User: The target is a bacterial DUF427 domain-containing protein, possibly just one domain of it. Where does the antibody Fv sit?

Target: MAKGHTITIEQGTRRVRVVRDGRVLADSARPLVLRETGCPVRYYLPAEDVRLDLLTPSGTHTHCPFKGTASYWSLPDAPDLVWSYPDPKPDVAAIKGHLCFYEVEVE

Starting Fv: VH: EVQLVESGGDLVKPGGSLKLSCAASGFLFKYFDMSWVRQTPDKRLEWVATIYYQDGSTYYPDSVKGRFTISRDNAKNTLYLQMSSLKSEDSAMYYCARTGPHYGEGFDYWGQGTLVTVSA VL: DIVMTQSPSSLTVTAGEKVTMSCTSSQSLFDEDWGVDFLTWYQQKPGQPPKVLIYWAEYRHSGVPDRFTGSGSGTDFTLTISSVQAEDLAVYYCQNDQYIPLTFGGGTKLELK

Co-folded model of the target and the binder:
């Protein structure tokens, strides 16, 4: 682990929703809250709380030295809107298979 | 298929003004920091301006501060550079550049550039 | 401002040779919070914009062949091409990505005999 760089993951207690163009893409009472040095707070949602049937897998992959390789999903008007780490690095194993959106509504 | 397409480069006289545009597609433009980087005729690269997506803050080197203004229109997926008080040393190919999605990845996509020539 | 110095200014090599080029910064680019050096390498082929190769001094960007290796830390950095190919003919730039103003080295031009 790089010195000074930290990632913490906590079980969130607040409901998180993602609504786009009148459609609910995700609604979770069990978000994981990921806090990372120099990054916005991110909410990783269990896959069963995400409408993956409304999303199209993308060919985009990005590589984070601390979290692993991210896979992406799109809408026609929102490329690579959602990502997930299917095989995360050990220190962040909890986010395996969870999906993260750029913006969420926290209640 | 990230694409960045610059336009607006022209021949202008010293003291003149010019506004450059960069049309972005293939990514969610509003979630990326964006920059202008120029390449002078001697092939040196110089960072010109950055606008951060979260708070809209802008940063410039001293060489252009007060003369250049970076801005963006997220509804149009367009980045701008307003240049004023142009000098001959501002002559360059101006590139629109995206900051990579992970902090510190540098400029991961660049446009083809638009040429600005400042000459009497 | 951080001055980035690259050497040599140009190299002429035979295809298949290993090449090494140097980049030094006037101040350390190591970030204690991130635990990495914010040094980026770019490749610029004739008539094209620059293309990112290496970030954080040693991490290859997606799609970059593994013959490209970044190394070094602090103020001294190296880009190595293990077996040069014809498509590697380009100017290579290093960049301070740690401190504003962001600054670039003067480039190393790679040519084939």
């Amino acid at each position: 682990m790089a010195k000074g760089h930290t990632i913490t993951i906590e079980q969130g207690t607040r409901r998180v929703r993602v609504v786009r163009d009148g459609r609910v893409l995700a609604d979770s009472a069990r978000p994981l809250v990921l806090r990372e040095t120099g990054c916005p707070v991110r909410y990783y949602l269990p896959a069963e709380d995400v409408r993956l049937d409304l999303l199209t897998p993308s060919g985009t992959h990005t590589h984070c030295p601390f979290k692993g390789t991210a896979s992406y999903w799109s809408l026609p008007d929102a490329p690579d809107l959602v990502w997930s780490y299917p095989d995360p690095k050990p220190d962040v194993a909890a986010i395996k298979g969870h999906l993260c959106f750029y913006e969420v509504e926290v209640e | 298929e990230v694409q960045l397409v610059e336009s607006g480069g022209d021949l202008v006289k010293p003291g003149g003004s010019l506004k450059l545009s960069c049309a972005a597609s293939g990514f969610l433009f509003k979630y990326f920091d964006m920059s202008w980087v120029r390449q002078t005729p001697d092939k040196r690269l110089e960072w010109v301006a950055t606008i951060y997506y979260q708070d809209g803050s802008t940063y410039y080197p001293d060489s252009v501060k007060g003369r250049f203004t970076i801005s963006r229109d997220n509804a149009k997926n367009t980045l701008y550079l307003q240049m004023s008080s142009l000098k001959s040393e501002d002559s360059a190919m101006y590139y629109c550049a995206r900051t990579g999605p992970h902090y510190g990845e540098g400029f991961d996509y660049w446009g083809q550039g638009t040429l600005v020539t400042v000459s009497a | 401002d951080i001055v980035m110095t690259q050497s040599p200014s140009s190299l002429t090599v035979t295809a298949g040779e290993k090449v090494t080029m140097s980049c030094t910064s006037s101040q350390s680019l190591f970030d204690e919070d991130w635990g990495v050096d914010f040094l980026t390498w770019y490749q610029q082929k004739p008539g094209q914009p620059p293309k990112v190769l290496i970030y954080w001094a040693e991490y290859r960007h997606s799609g970059v062949p593994d013959r490209f290796t970044g190394s070094g830390s602090g103020t001294d950095f190296t880009l190595t091409i293990s077996s040069v190919q014809a498509e590697d003919l380009a100017v290579y730039y290093c960049q301070n990505d740690q401190y504003i103003p962001l600054t670039f080295g003067g480039g190393t031009k790679l040519e084939l005999k």

Expert: It covers the strand and loop from H61 to F66, the N-terminal residues, the stretch from A78 to L81, and Y102 and E103 near the C-terminus. Numbering runs sequentially along each chain, and binder residues carry a VH or VL label. Every structure here is computed, and each effect reflects a model's assessment of the predicted interface rather than a measurement.

User: What does VH G26D/H102Y with VL E32D/Y55E do?

Expert: Predicted binding is improved. VH H102 lies against the target's T62, H63 and C64, whereas the longer tyrosine keeps C64 and reaches E36 with a hydrogen bond. VL D32 gains a backbone hydrogen bond to target K3. VL Y55E gives up a bond to the target's H63 backbone, and VH 26 still only grazes P79. The new bonds plausibly outweigh the loss, though no mutation is isolated. This variant becomes the incumbent, the best design so far and the base for further mutations.

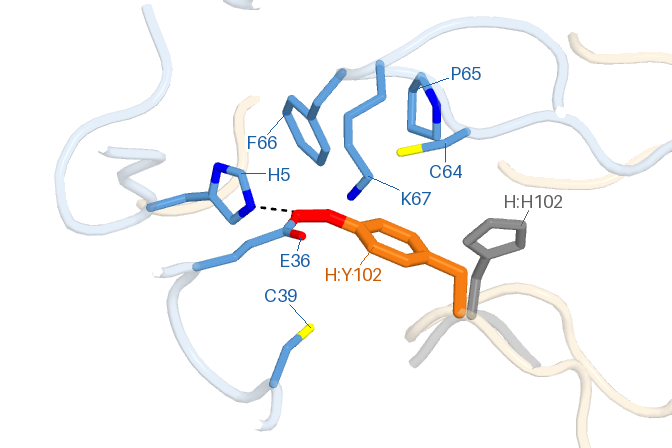
VH H102Y near target E36, C64 and P65, with the old side chain gray, the new one orange and target residues blue. Here and below, any dashes link polar atoms that lie close in one sampled model; the discussion ignores those that don't recur across predictions.

User: And VH Y31L/F32Y/P101H with VL V36N?

Expert: Predicted binding is greatly reduced, and the model cannot place the Fv reliably. In the incumbent, VH Y31 rests on target Y102 and E103 and hydrogen-bonds to E103, a bond leucine's side chain cannot make. The other three positions have little or no contact, so VH 31 is the likeliest cause.

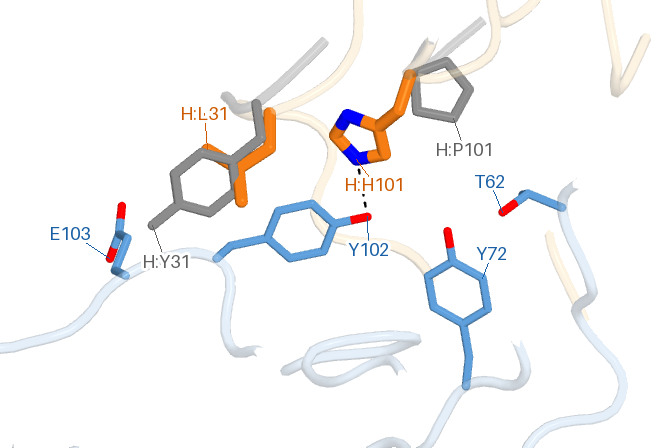
VH Y31L/P101H with target T62, Y72, Y102 and E103.

User: How about VH Y31K/Y53H?

Expert: Again predicted binding is sharply reduced, with no dependable pose. Lysine could in principle pair with target E103, but it lacks tyrosine's flat packing surface. VH Y53 only brushes target P40 and R42, so there is less contact to lose there.

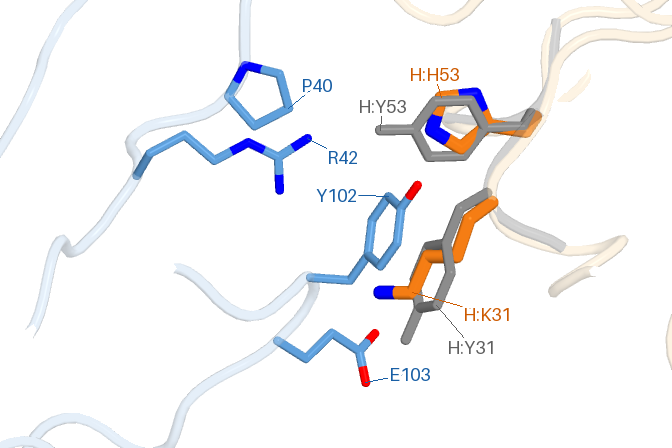
VH Y31K/Y53H laid onto the incumbent's pose, with target P40, R42, Y102 and E103.

User: What about VH Y31W/F32Y with VL Y59L/S62N?

Expert: This variant has much reduced predicted binding, and its placement is uncertain. Tryptophan keeps VH 31 aromatic but changes its shape and removes the hydroxyl. VL Y59L also takes away a ring that lies on target P65, so the damage could come from either chain.

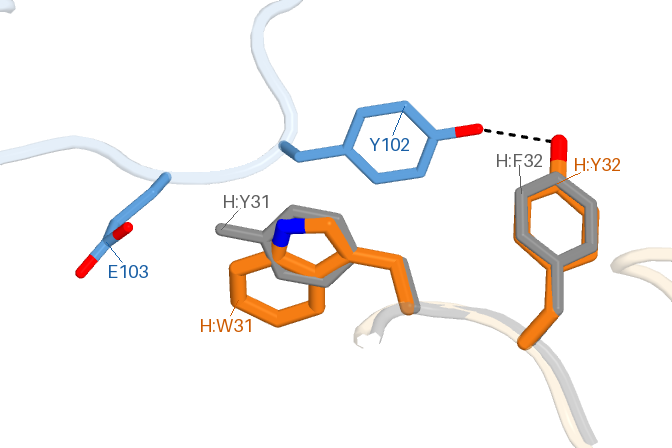
VH Y31W/F32Y beside target Y102 and E103.

User: What happens with VH L28F/Y102W?

Expert: Predicted binding is reduced. VH F28 touches the same target residues as the leucine: A78, L81 and Y102. VH W102 trades the E36 bond for one to T62 and spreads over H63, C64, W83 and Y85, while VH K30 gains a salt bridge to E103. However, VL D33 loses its backbone bond to target H5. Bulkier rings may shift the Fv, but the contacts do not clearly explain the decline.

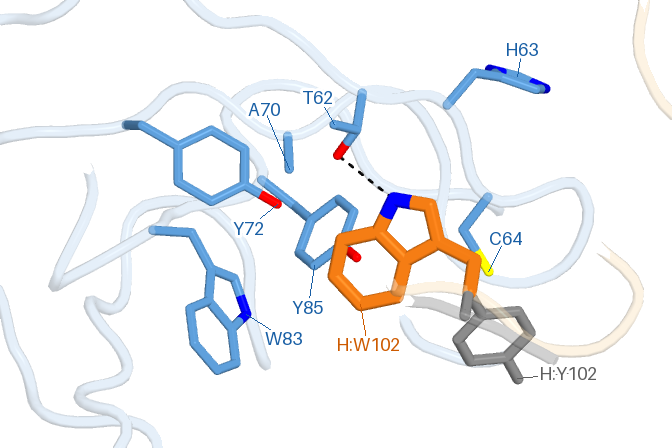
VH Y102W among target T62, H63, C64, W83 and Y85.

User: And VH Y103I with VL D97M?

Expert: With this pair, predicted binding is improved, making a new incumbent. Neither position holds a steady target contact before or after. Nearby, VH P101 and VH Y102 now pack against target T62, and the tyrosine hydrogen-bonds to it, although VL Y59 slips off P65. The mutations may act indirectly, by reseating CDR-H3.

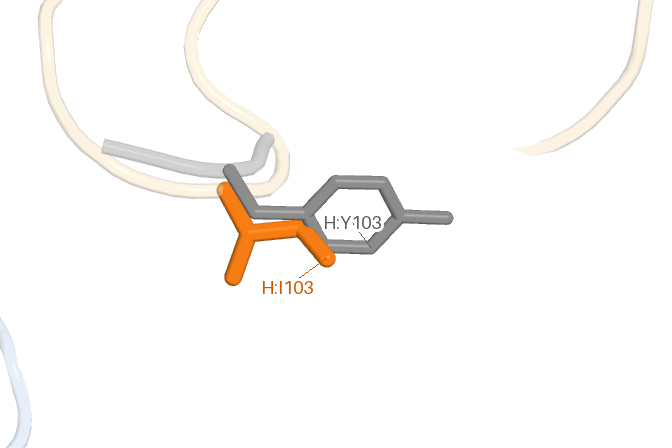
VH Y103I, with no target residue near enough to draw.

User: What comes of VH F27L/Y31V/Y102R with VL D33M?

Expert: Predicted binding is heavily reduced, and no trustworthy pose emerges. Valine cannot reproduce VH Y31's bond to target E103. Arginine replaces the VH Y102 ring, which in the incumbent lies along T62 to C64 and bonds to T62 and Y85. VL D33M alters a residue touching target G4, while VH F27 is marginal. Several losses could be adding up.

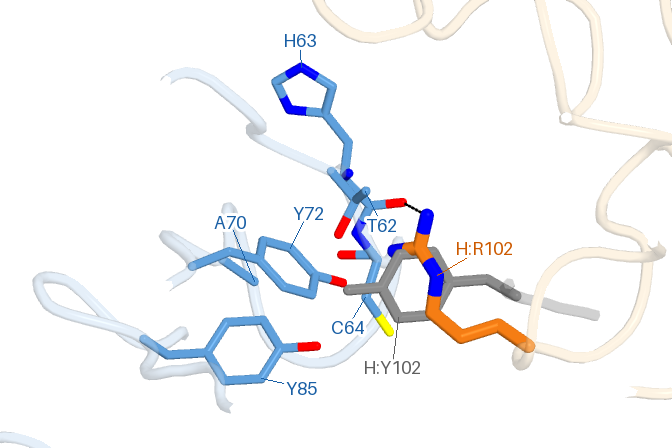
VH Y102R with target T62, H63, C64 and Y85.

User: How does VH Y53Q with VL D31N/D37N/E58K fare?

Expert: It takes over as incumbent, since predicted binding is improved. VH 53 loses its faint touch on target P40 and R42, and VH Q54 leaves P40. The VL mutations remove three negative charges and add a positive one, all without steady target contact. Electrostatics might contribute, but the contacts offer no explanation.

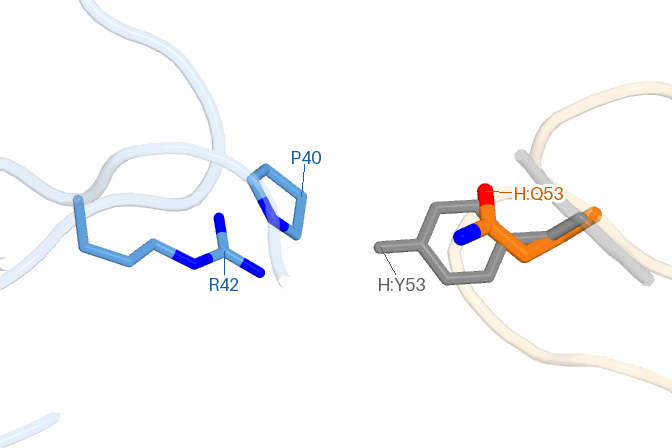
VH Y53Q near target P40 and R42.

User: And VH Y52S/G104N?

Expert: Predicted binding is improved, and both mutations carry forward. Neither position engages the target steadily, with old or new side chains. Shrinking a CDR-H2 residue and replacing a flexible CDR-H3 glycine could affect loop shape, but that is conjecture.

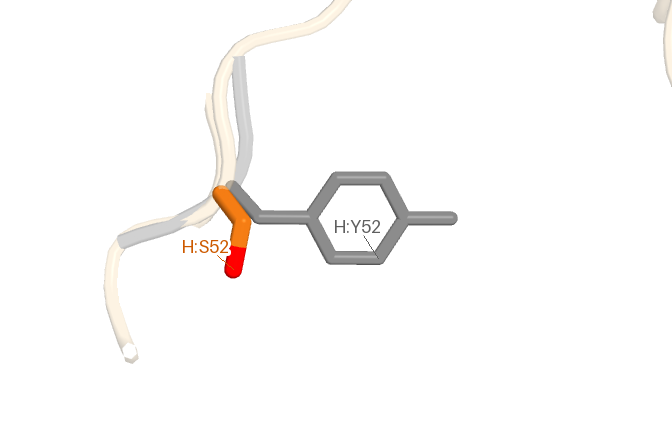
VH Y52S, with no target residue within drawing range.

User: What about VH D26N/L28R/Y31G/F32L?

Expert: Predicted binding is greatly reduced, leaving the pose unresolved. VH L28R puts a charge where leucine meets the largely nonpolar A78, L81 and Y102 of the target. Glycine removes the VH 31 side chain altogether. Both main CDR-H1 contacts are therefore altered at once, which probably matters more than the glancing positions VH 26 and 32.

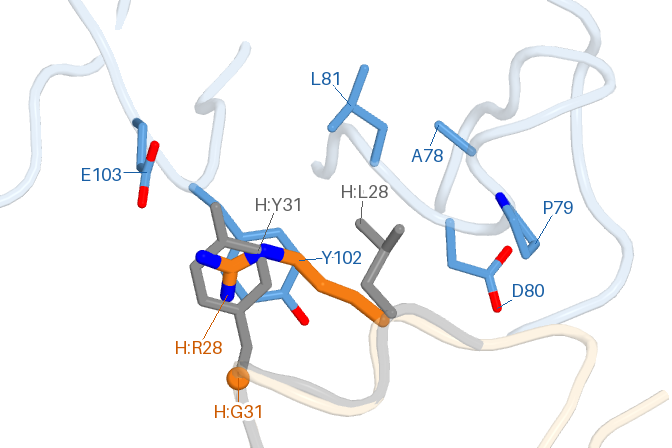
VH L28R/Y31G laid onto the incumbent's pose, with target A78, L81, Y102 and E103.

User: What does VH D26Y/Y31N do?

Expert: Here predicted binding is strongly reduced. VH 26 just skims target P79 either way. VH N31 still touches target Y102 but loses both the packing and the hydrogen bond with E103. Asparagine can donate such a bond, but it appears too short to do so here.

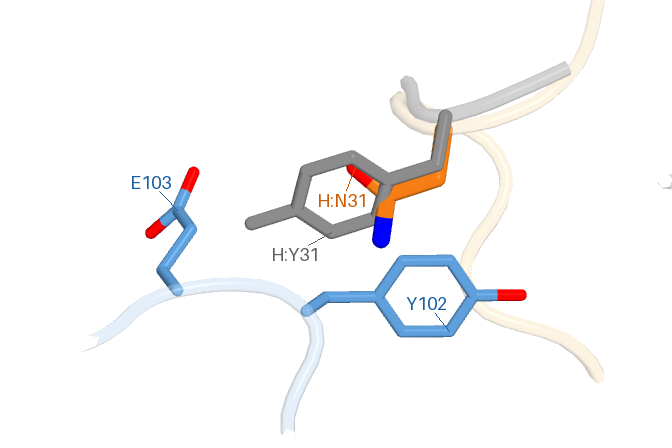
VH Y31N beside target Y102 and E103.

User: And VH Y31I with VL Y59K?

Expert: The result is much reduced predicted binding, without a reliable placement. Isoleucine offers no side-chain bond to target E103, and lysine removes the VL Y59 ring, which in this incumbent is back on P65. Aromatic rings pack well against proline, so both changes may cost something.

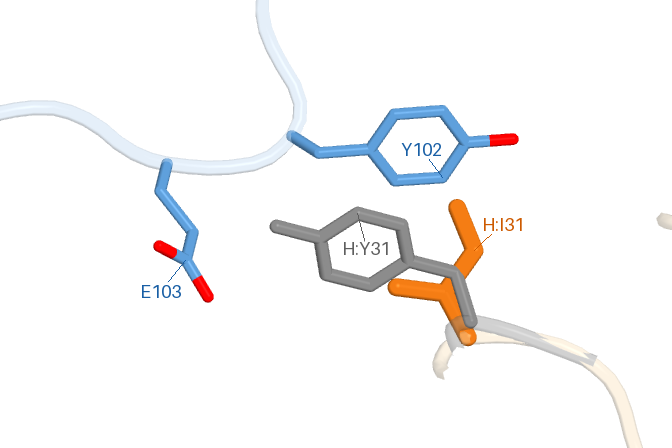
VH Y31I laid onto the incumbent's pose, with target Y102 and E103.

User: How about VH T99S with VL S62W?

Expert: Predicted binding is improved, and this becomes the incumbent. VL S62 touches only target H61. Tryptophan hydrogen-bonds to H61 and packs across H61, H63 and T69, a patch suited to a broad ring with a hydrogen-bond donor. VH 99 has no steady contact in either form, so the tryptophan is the likelier contributor.

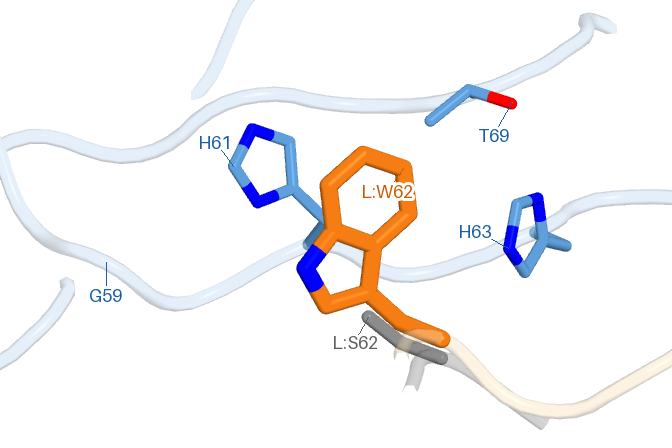
VL S62W with target G59, H61, H63 and T69.

User: What happens with VH L28I/Y31F/Y102W and VL D32S?

Expert: Predicted binding is greatly reduced, although much of the packing survives. VH I28 keeps leucine's partners and adds target P79. VH F31 still lies on target Y102 and E103 but has no hydroxyl to bond with E103. VH W102 keeps the T62 bond while losing the Y85 bond and H63 contact, and VL S32 loses the backbone bond to K3. Together, these suggest that packing cannot stand in for well-placed hydrogen bonds.

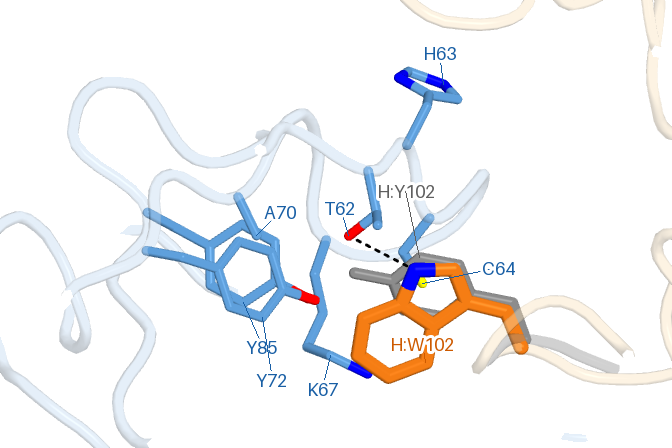
VH Y102W with target T62, H63, C64 and Y85.

User: And VH D26G/E105Y with VL D32E/W62S?

Expert: For this variant, predicted binding is sharply reduced. Three mutations restore starting residues. VL S62 retains only its touch on target H61, VL E32 loses the backbone bond to K3, and VH 26 stays marginal. VH Y105 gains a bond to the target's H63 backbone, apparently too little to compensate. This supports VL W62 and VL D32 without separating their effects.

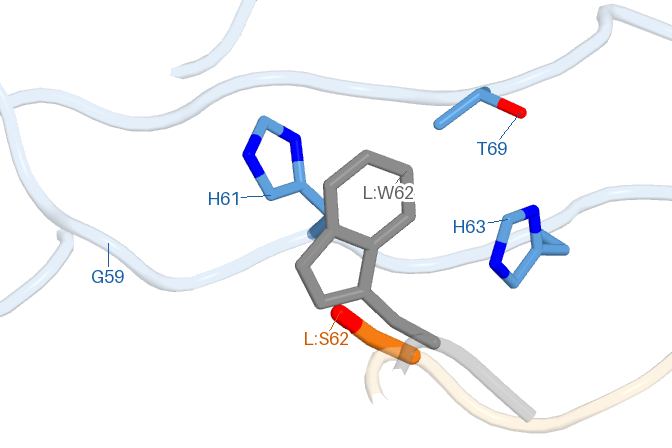
VL W62S with target G59, H61, H63 and T69.

User: What about VH L28E/Y31W?

Expert: Predicted binding is reduced by a wide margin. VH E28 keeps target A78 but loses L81 and Y102, consistent with a carboxylate suiting that greasy patch poorly. VH W31 packs on target Y102 and E103 yet makes no hydrogen bond to E103.

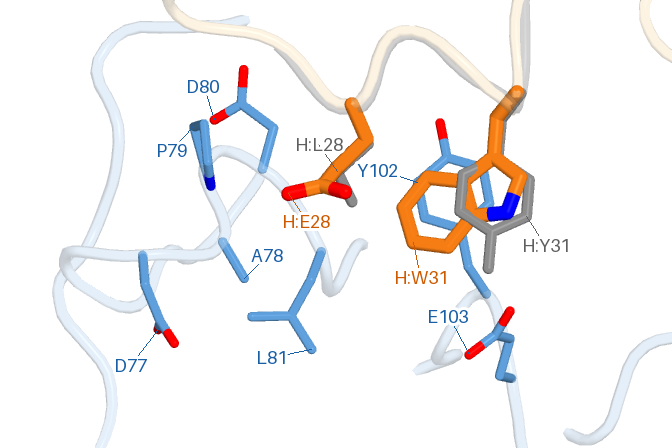
VH L28E/Y31W with target A78, L81, Y102 and E103.

User: Which design comes out best overall?

Expert: The incumbent formed by VH T99S with VL S62W. It carries VH G26D/Y52S/Y53Q/T99S/H102Y/Y103I/G104N and VL D31N/E32D/D37N/Y55E/E58K/S62W/D97M. Predicted binding is greatly improved over the start, and the interface is modelled with confidence.

Final Fv: VH: EVQLVESGGDLVKPGGSLKLSCAASDFLFKYFDMSWVRQTPDKRLEWVATISQQDGSTYYPDSVKGRFTISRDNAKNTLYLQMSSLKSEDSAMYYCARSGPYINEGFDYWGQGTLVTVSA VL: DIVMTQSPSSLTVTAGEKVTMSCTSSQSLFNDDWGVNFLTWYQQKPGQPPKVLIEWAKYRHWGVPDRFTGSGSGTDFTLTISSVQAEDLAVYYCQNMQYIPLTFGGGTKLELK

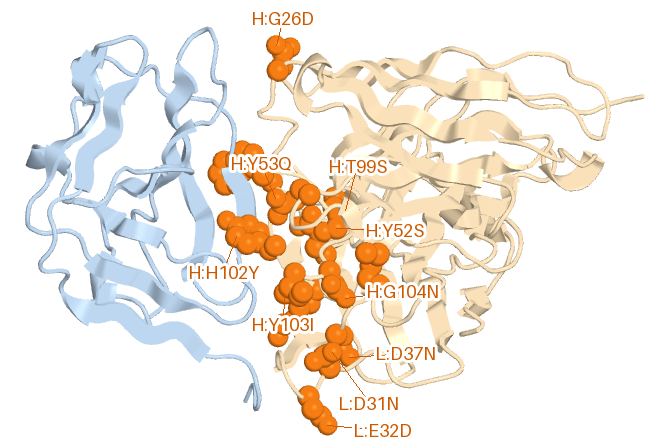
The final complex, with the target pale blue, the binder pale orange and side chains that differ from the start as orange spheres.

User: So what does this target want from a binder?

Expert: The predictions favor tyrosine at VH 31, packing on target Y102 and bonding to E103. Every variant replacing it fares far worse, though each also carries other mutations. They also favor nonpolar leucine at VH 28 against A78, L81 and Y102, and tyrosine at VH 102, lying along T62 to C64 and bonding to T62 and Y85.

On VL, they favor tryptophan at 62 over the target's H61, H63 and T69, with VL W34, V36, W56 and Y59 supplying nonpolar cover for P65 and F66. VL D32 and D33 hold target K3 to H5 through backbone bonds, so loop geometry probably matters there. Changes away from the contacts can help too, for less clear reasons.

The predictions argue against charge at VH 28, a small side chain at VL 62, and replacing either VH tyrosine at 31 or 102, even with a larger ring.